Side-chain replacements in an antibody Fv modeled against a Saccharibacteria thioredoxin-like protein

The binder covered one face of a helix and a neighboring loop on a thioredoxin-like fold domain-containing protein from a Candidatus Saccharibacteria bacterium. All structures were modeled, and every effect on binding was a prediction rather than a measurement.

Target sequence: MKVIMLYRPDSEFARSSEQFVREFERRTGKAVEKINIDSPRGIELAQLYGVMSHPAFVATSDDGQFQKMWSGHPLPLIDELNAYADNKR

Starting Fv: VH: EVQLQESGPSLVKPSQTLSLTCSVTGDTITIYQPSWIRKFPGNKLEYMGYINAPGTTKYHPSLKSRISITRDTSKNQHYLQLSSVTTEDTATYYCANGRGDYWGEGTLVTVSA VL: DIVLTQSPATLSVTPGDSVSLSCRASQSVIIMLHWYQQKSHESPRLLIKYASTLESGIPSRFSGSGSGTDFTLSINSVETEDFGMYFCQQVLGNIRTFGGGTKLEIK

Predicted structure:
Amino acid sequence: MKVIMLYRPDSEFARSSEQFVREFERRTGKAVEKINIDSPRGIELAQLYGVMSHPAFVATSDDGQFQKMWSGHPLPLIDELNAYADNKR
Amino acid sequence: EVQLQESGPSLVKPSQTLSLTCSVTGDTITIYQPSWIRKFPGNKLEYMGYINAPGTTKYHPSLKSRISITRDTSKNQHYLQLSSVTTEDTATYYCANGRGDYWGEGTLVTVSA
Amino acid sequence: DIVLTQSPATLSVTPGDSVSLSCRASQSVIIMLHWYQQKSHESPRLLIKYASTLESGIPSRFSGSGSGTDFTLSINSVETEDFGMYFCQQVLGNIRTFGGGTKLEIK
């Protein structure tokens, strides 16, 4: 399974979101793909997953099927997110 | 290779519900954001709506009270229902994926008394 | 609604000519604009995605440019199979919209 984060890199939440991902990756050894929600890919994914607030974390199967989303604050717990992540950076 | 195929009646009477099925074969990737589009006489295209990955729907505002898009992921199918049709709903109906790179062949639906 | 205005409505050309088709959006769509071709009795075919990215299998004589509100589809050296309808589509909003189309026809 894969986890992606949709966020806005120039927002007031950007630094805390990036710090969260760094801490998650440090503690678990697993990667989270960071996607700018205002990029073409980010806009497409936000429509596909129904993302209404950022940052958002989306868990999918390896073929892209939706499993779970956490959007806005509070950020997900690391252990909760880890249950859906199975790749390394 | 991915293929989409519309099926359903070609003739519907006014006030009835138009019901169409889109069957997808070759790959399941196109079930992410299944979409319906119609082409009116006069070559005008209207994006009718979609169903997204969690199952939330978005519809064209002019159709909101009459349209339903649903899916059955186990059958790799999605469905269009349009209630209370009039002759103005006569069009060729297409199913497509959200990216727009796969389209069905289209099916002409005529609404006539 | 984001309204897309395509011009001209009809473009008459001789095979071998190079042409440009215009699409203007009522508000910025960034680069979230696609171009489709539709020939008689066929389904729409995606040509260009995200304003300028050529879809796999589309001949290189097609190209797209623009951002924001003004977009152009260019065909370098039109071939006989290129005649038909061309539509732009914005995909920025949840409710996507099409332009009214440009008919490319033989002169």

Binder residues are marked HC (heavy chain) or LC (light chain), with sequential numbering along each chain, and unmarked residues belong to the target. Initially, the LC met P40, I43, E44 and Q47 on the helix, while the HC lay against L48, Y49 and loop residue F66. Each candidate was built from and compared with the reference, the best design up to that point.

With HC Y32->D installed, the Fv was predicted to be a far inferior binder. This CDR-H1 tyrosine had made no consistent target contact, yet the candidate could not be placed reliably. Lost contacts did not explain this, although the new negative charge may have been unfavorable near D63.

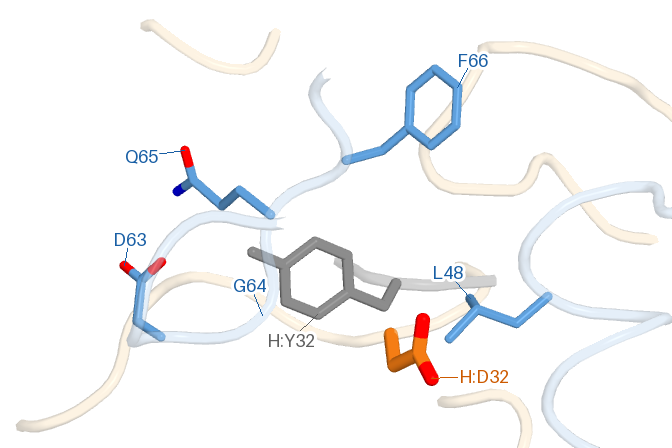
HC Y32->D overlaid on the reference pose near L48 and D63 to F66, with the old side chain gray, the new one orange and target residues blue. These views use one predicted model apiece and draw its polar contacts as dashes; the discussion ignores those that don't recur across predictions.

Relative to the reference, the candidate carrying LC M32->Y showed a large loss of predicted affinity. The CDR-L1 methionine had rested on P40 and I43, and no dependable pose emerged with tyrosine. A rigid ring probably fitted this hydrophobic patch less readily than a flexible chain.

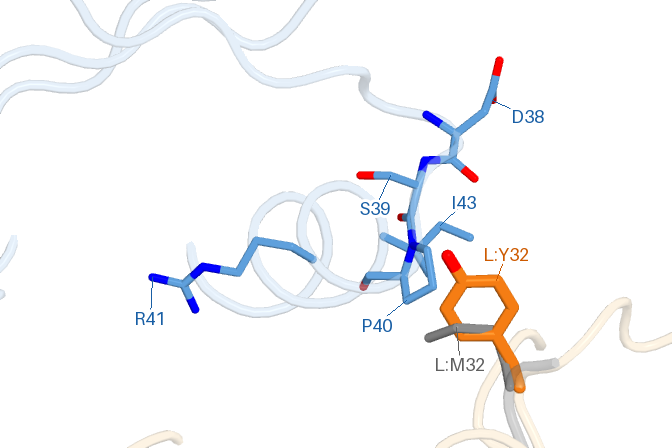
LC M32->Y overlaid on the reference pose near P40, R41 and I43.

For the variant combining HC N52->E, HC P54->A, LC I30->L and LC L92->Q, computed affinity declined sharply. In the reference, HC N52 touched L48, HC P54 lay on Y49 and F66, and LC I30 grazed I43. LC L92 packed against I43 and made a backbone hydrogen bond to Q47. The candidate's pose was uncertain, and no single replacement could be blamed.

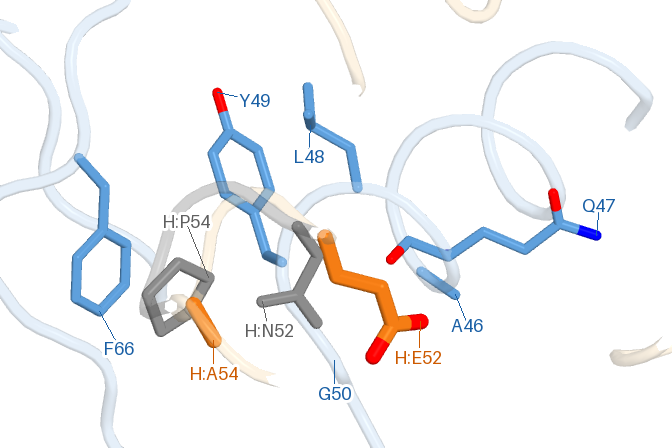
HC N52->E and HC P54->A overlaid on the reference pose near L48, Y49 and F66.

With HC Y32->D and HC N52->K together, the model indicated a much poorer binder. Lysine introduced a charge where asparagine had contacted hydrophobic L48, and no reliable pose was found. Since the aspartate alone had been strongly unfavorable, the lysine's effect remained unknown.

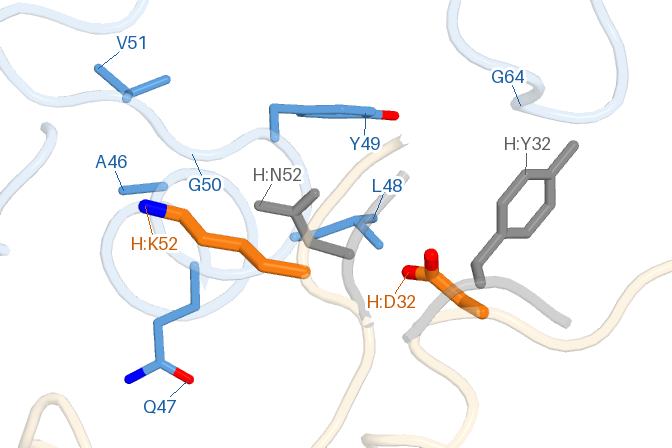
HC N52->K and HC Y32->D overlaid on the reference pose near L48, Y49 and G64.

Compared with the reference, LC Y50->T brought a large predicted loss of affinity. The CDR-L2 tyrosine had packed on P40 and hydrogen-bonded to E44, whereas the candidate had no well-defined pose. Threonine retained a hydroxyl but was probably too short to serve both partners.

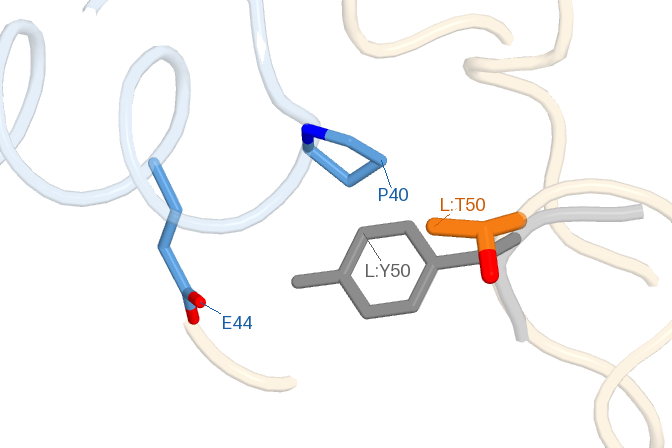
LC Y50->T overlaid on the reference pose beside P40 and E44.

For the HC A53->I and HC P54->F variant, predicted affinity fell steeply. Both original CDR-H2 residues lay against Y49 and F66, and the alanine also contacted L48, including through a backbone-to-backbone hydrogen bond. The candidate could not be positioned with confidence, suggesting that this close approach left little room for the larger pair.

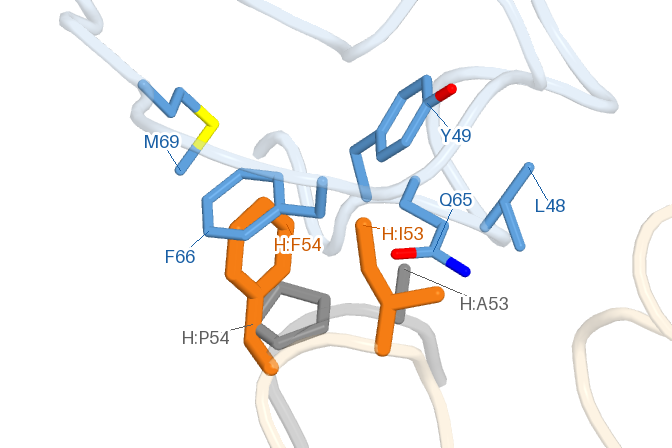
HC A53->I and HC P54->F overlaid on the reference pose near L48, Y49 and F66.

With HC N52->D, HC P54->A, LC M32->R and LC N94->H installed, binding was expected to be far weaker. LC N94 had only brushed Q47, but the other replacements removed the proline from Y49 and F66 and put charges at positions facing L48, P40 and I43. No reliable pose resulted, and the individual effects could not be separated.

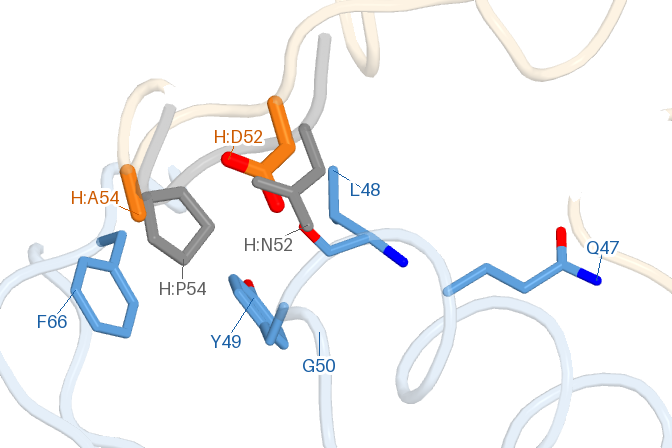
HC N52->D and HC P54->A overlaid on the reference pose near L48, Y49 and F66.

Against the reference, the candidate carrying HC G98->F gained predicted affinity. The CDR-H3 glycine had no persistent contact, whereas phenylalanine packed against E44, Q47 and L48. The ring appeared to fill vacant space along the helix, covering the leucine and the aliphatic parts of its polar neighbors. This candidate became the reference.

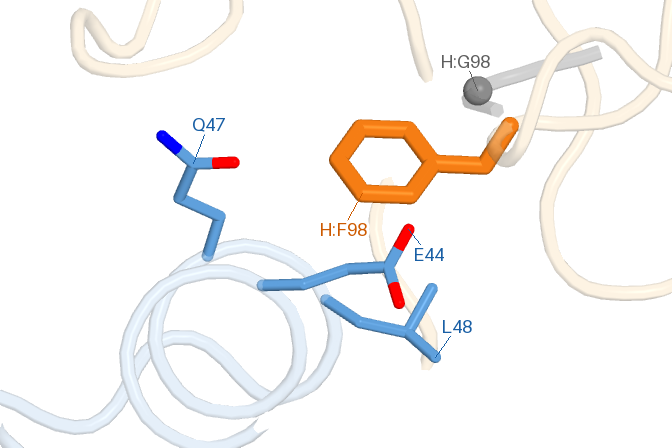
HC G98->F beside E44, Q47 and L48.

For the LC I31->Y variant, computed affinity declined. Both side chains packed on P40 from CDR-L1, so the larger ring found no new partner. The contacts did not account for the decline.

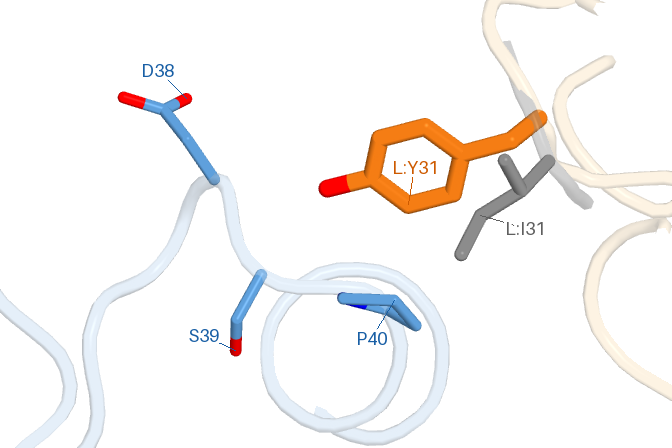
LC I31->Y beside D38, S39 and P40.

With HC A53->H and HC R99->N, the Fv was modeled as a much weaker binder. Histidine kept the backbone bond to L48 and packed on L48 and Y49, but lost alanine's contact with F66. Asparagine hydrogen-bonded to E44, which arginine had only skimmed, while HC F98 lost its contact with that glutamate. The new bond evidently did not offset the costs, which may have included the lost packing and the removal of a positive charge near E44.

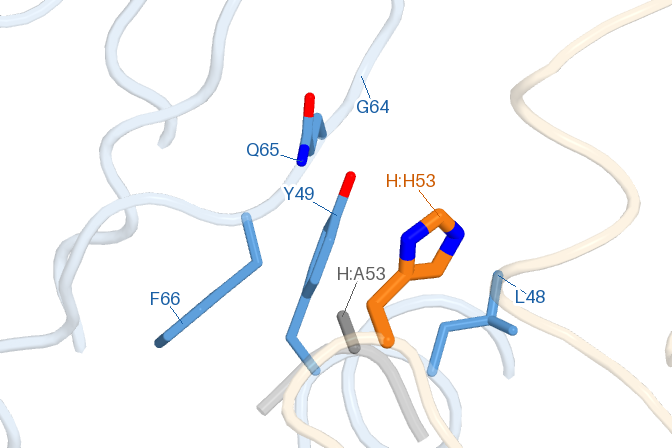
HC A53->H near L48, Y49 and F66.

Relative to the reference, the combination of HC T28->H, HC I29->G, LC V91->H and LC G93->S showed a gain in predicted affinity. HC H28 formed a backbone hydrogen bond to Q65, where threonine had only grazed D63. HC G29 traded isoleucine's packing on G64 for faint contact with D63 to Q65. Both CDR-L3 positions kept their backbone bonds to Q47, and LC H91 added packing and a hydrogen bond to E44, a bond that valine's side chain could not offer. Elsewhere, HC I31 reached L48 and LC Y50 packed on E44, while HC F98 lost contact with E44. The new polar contacts plausibly helped, but none was isolated. All four replacements were carried forward.

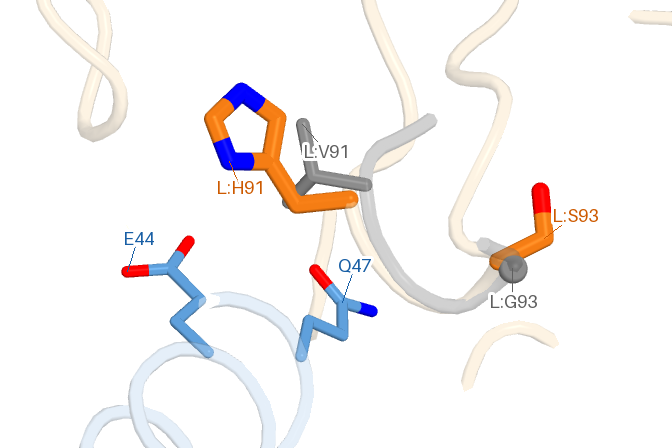
LC V91->H and LC G93->S beside E44 and Q47.

For the LC Y50->R variant, predicted affinity dropped. Arginine packed on P40 and R41 and formed a salt bridge with E44, in place of tyrosine's packing and hydrogen bond to that glutamate. However, the bonds from LC H91 to E44 and from LC R96 to Q47 disappeared, as did the contact of HC I31 with L48. Charge pairing apparently did not compensate for disturbing these neighbors.

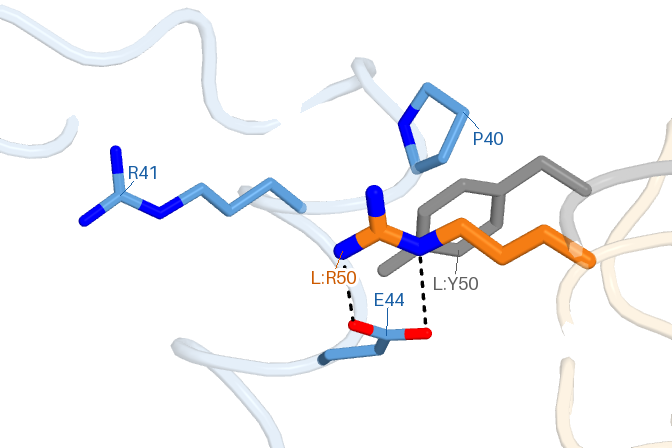
LC Y50->R beside P40, R41 and E44.

With HC Y50->L, HC P54->K, HC F98->Y and LC R96->Y installed, a far inferior binder was predicted. HC Y50 had been marginal at Q47, but HC P54 had covered Y49 and F66, HC F98 had covered Q47 and L48, and LC R96 had hydrogen-bonded to Q47. With so much changed and no trustworthy pose, the cause remained unresolved.

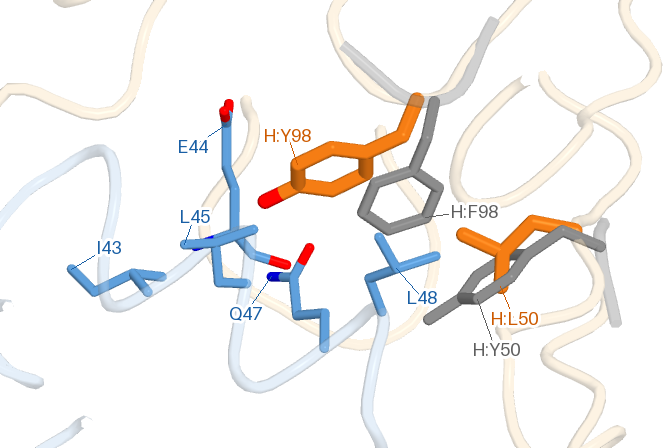
HC F98->Y and HC Y50->L overlaid on the reference pose near E44, Q47 and L48.

In comparison to the reference, the candidate carrying HC Y50->W and LC Y50->N lost much of its predicted affinity. The HC tyrosine had made only glancing contact with Q47, whereas the LC tyrosine had engaged P40 and E44. No convincing pose was obtained. The result was consistent with a need for the LC ring, although the bulkier tryptophan may also have contributed.

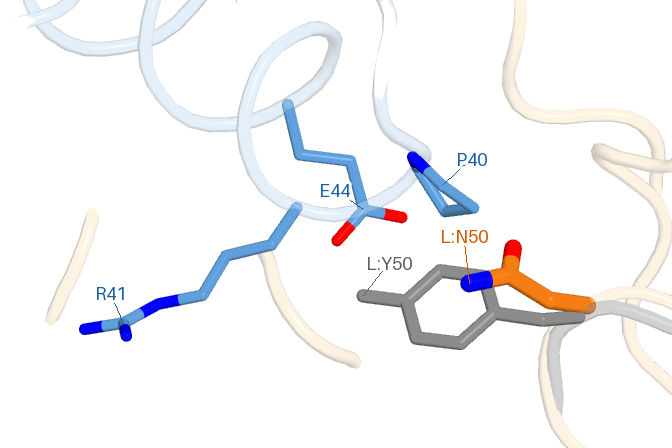
LC Y50->N overlaid on the reference pose near P40, R41 and E44.

For the HC Y32->N and LC N94->S variant, computed affinity improved. The smaller LC serine packed against Q47, which asparagine had scarcely reached, while HC position 32 still made no consistent contact. Packing was lost between HC I31 and L48 and between LC H91 and E44, along with the backbone bond from LC S93 to Q47, so the contacts did not readily explain the gain. Tolerance of neutral HC N32 suggested that charge had caused the earlier aspartate penalty, though the backgrounds differed. Both replacements entered the reference.

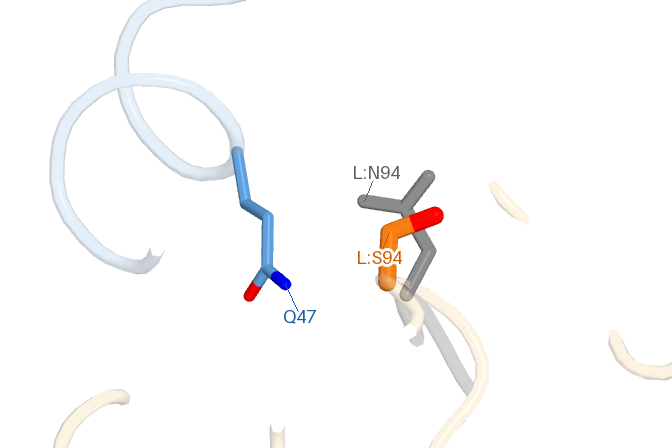
LC N94->S beside Q47.

With HC A53->G and LC Y50->I, the Fv was expected to bind far more weakly. Glycine removed the methyl group lying against Y49 and F66, and isoleucine could not reproduce tyrosine's hydrogen bond to E44. Either change might have accounted for the lack of a reliable pose.

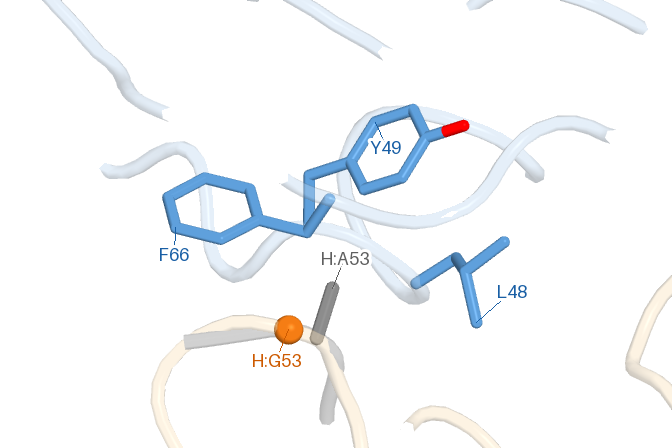
HC A53->G overlaid on the reference pose near L48, Y49 and F66.

Compared with the reference, HC F98->Y caused a large loss of modeled affinity. Tyrosine still packed on L48 but hydrogen-bonded to Q47 instead of packing against it, and LC R96 lost its own bond to Q47. The added hydroxyl appeared to compete with an existing partner at a site better suited to a nonpolar ring.

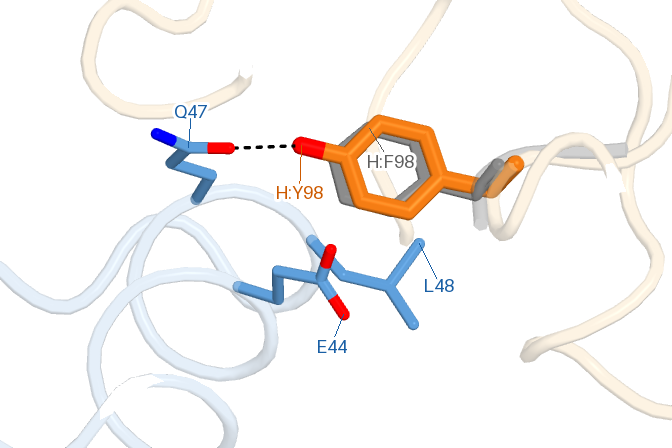
HC F98->Y beside E44, Q47 and L48.

For the HC G29->N variant, predicted affinity held roughly steady. Asparagine packed on G64, where glycine had only skimmed the loop, and HC I31 regained contact with L48. These peripheral contacts seemed to add little, and glycine was retained.

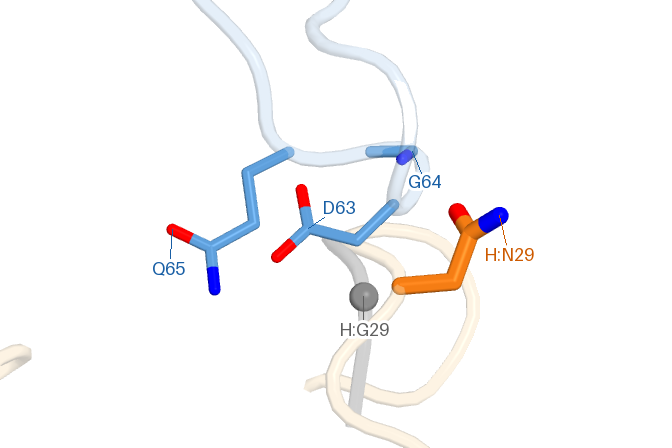
HC G29->N beside D63, G64 and Q65.

The best design overall carried HC T28->H, HC I29->G, HC Y32->N, HC G98->F, LC V91->H, LC G93->S and LC N94->S. Its interface was modeled with confidence, and it was predicted to bind far better than the starting Fv.

Final Fv: VH: EVQLQESGPSLVKPSQTLSLTCSVTGDHGTINQPSWIRKFPGNKLEYMGYINAPGTTKYHPSLKSRISITRDTSKNQHYLQLSSVTTEDTATYYCANFRGDYWGEGTLVTVSA VL: DIVLTQSPATLSVTPGDSVSLSCRASQSVIIMLHWYQQKSHESPRLLIKYASTLESGIPSRFSGSGSGTDFTLSINSVETEDFGMYFCQQHLSSIRTFGGGTKLEIK

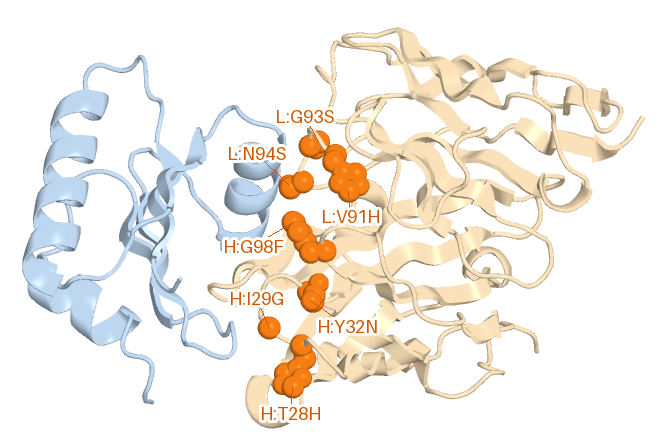
The final complex, with the target pale blue, the binder pale orange and side chains that differ from the start shown as orange spheres.

The predictions favored a nonpolar ring at HC F98 over Q47 and L48, with HC Q33 also against L48. At the start of the helix, they favored aliphatic LC I31, LC M32 and LC L92 over P40 and I43, and LC Y50 bridging P40 and E44. The preferred design hydrogen-bonded to E44 through LC Y50 and LC H91, and to Q47 through LC R96 and the backbones of LC H91 and LC L92, with small LC S94 alongside. Compact HC A53 and HC P54 lay against Y49 and F66, while HC H28 and HC T30 held the loop from G64 to F66 through hydrogen bonds involving the backbone.

The predictions disfavored tyrosine at LC 31, LC 32 or HC 98, aspartate at HC 32, and every tested substitute for LC Y50. Changes at HC 52 to 54 also fared poorly, although they were tested only in combinations. A new hydrogen bond or salt bridge was not favored where it displaced existing bonds to E44 or Q47.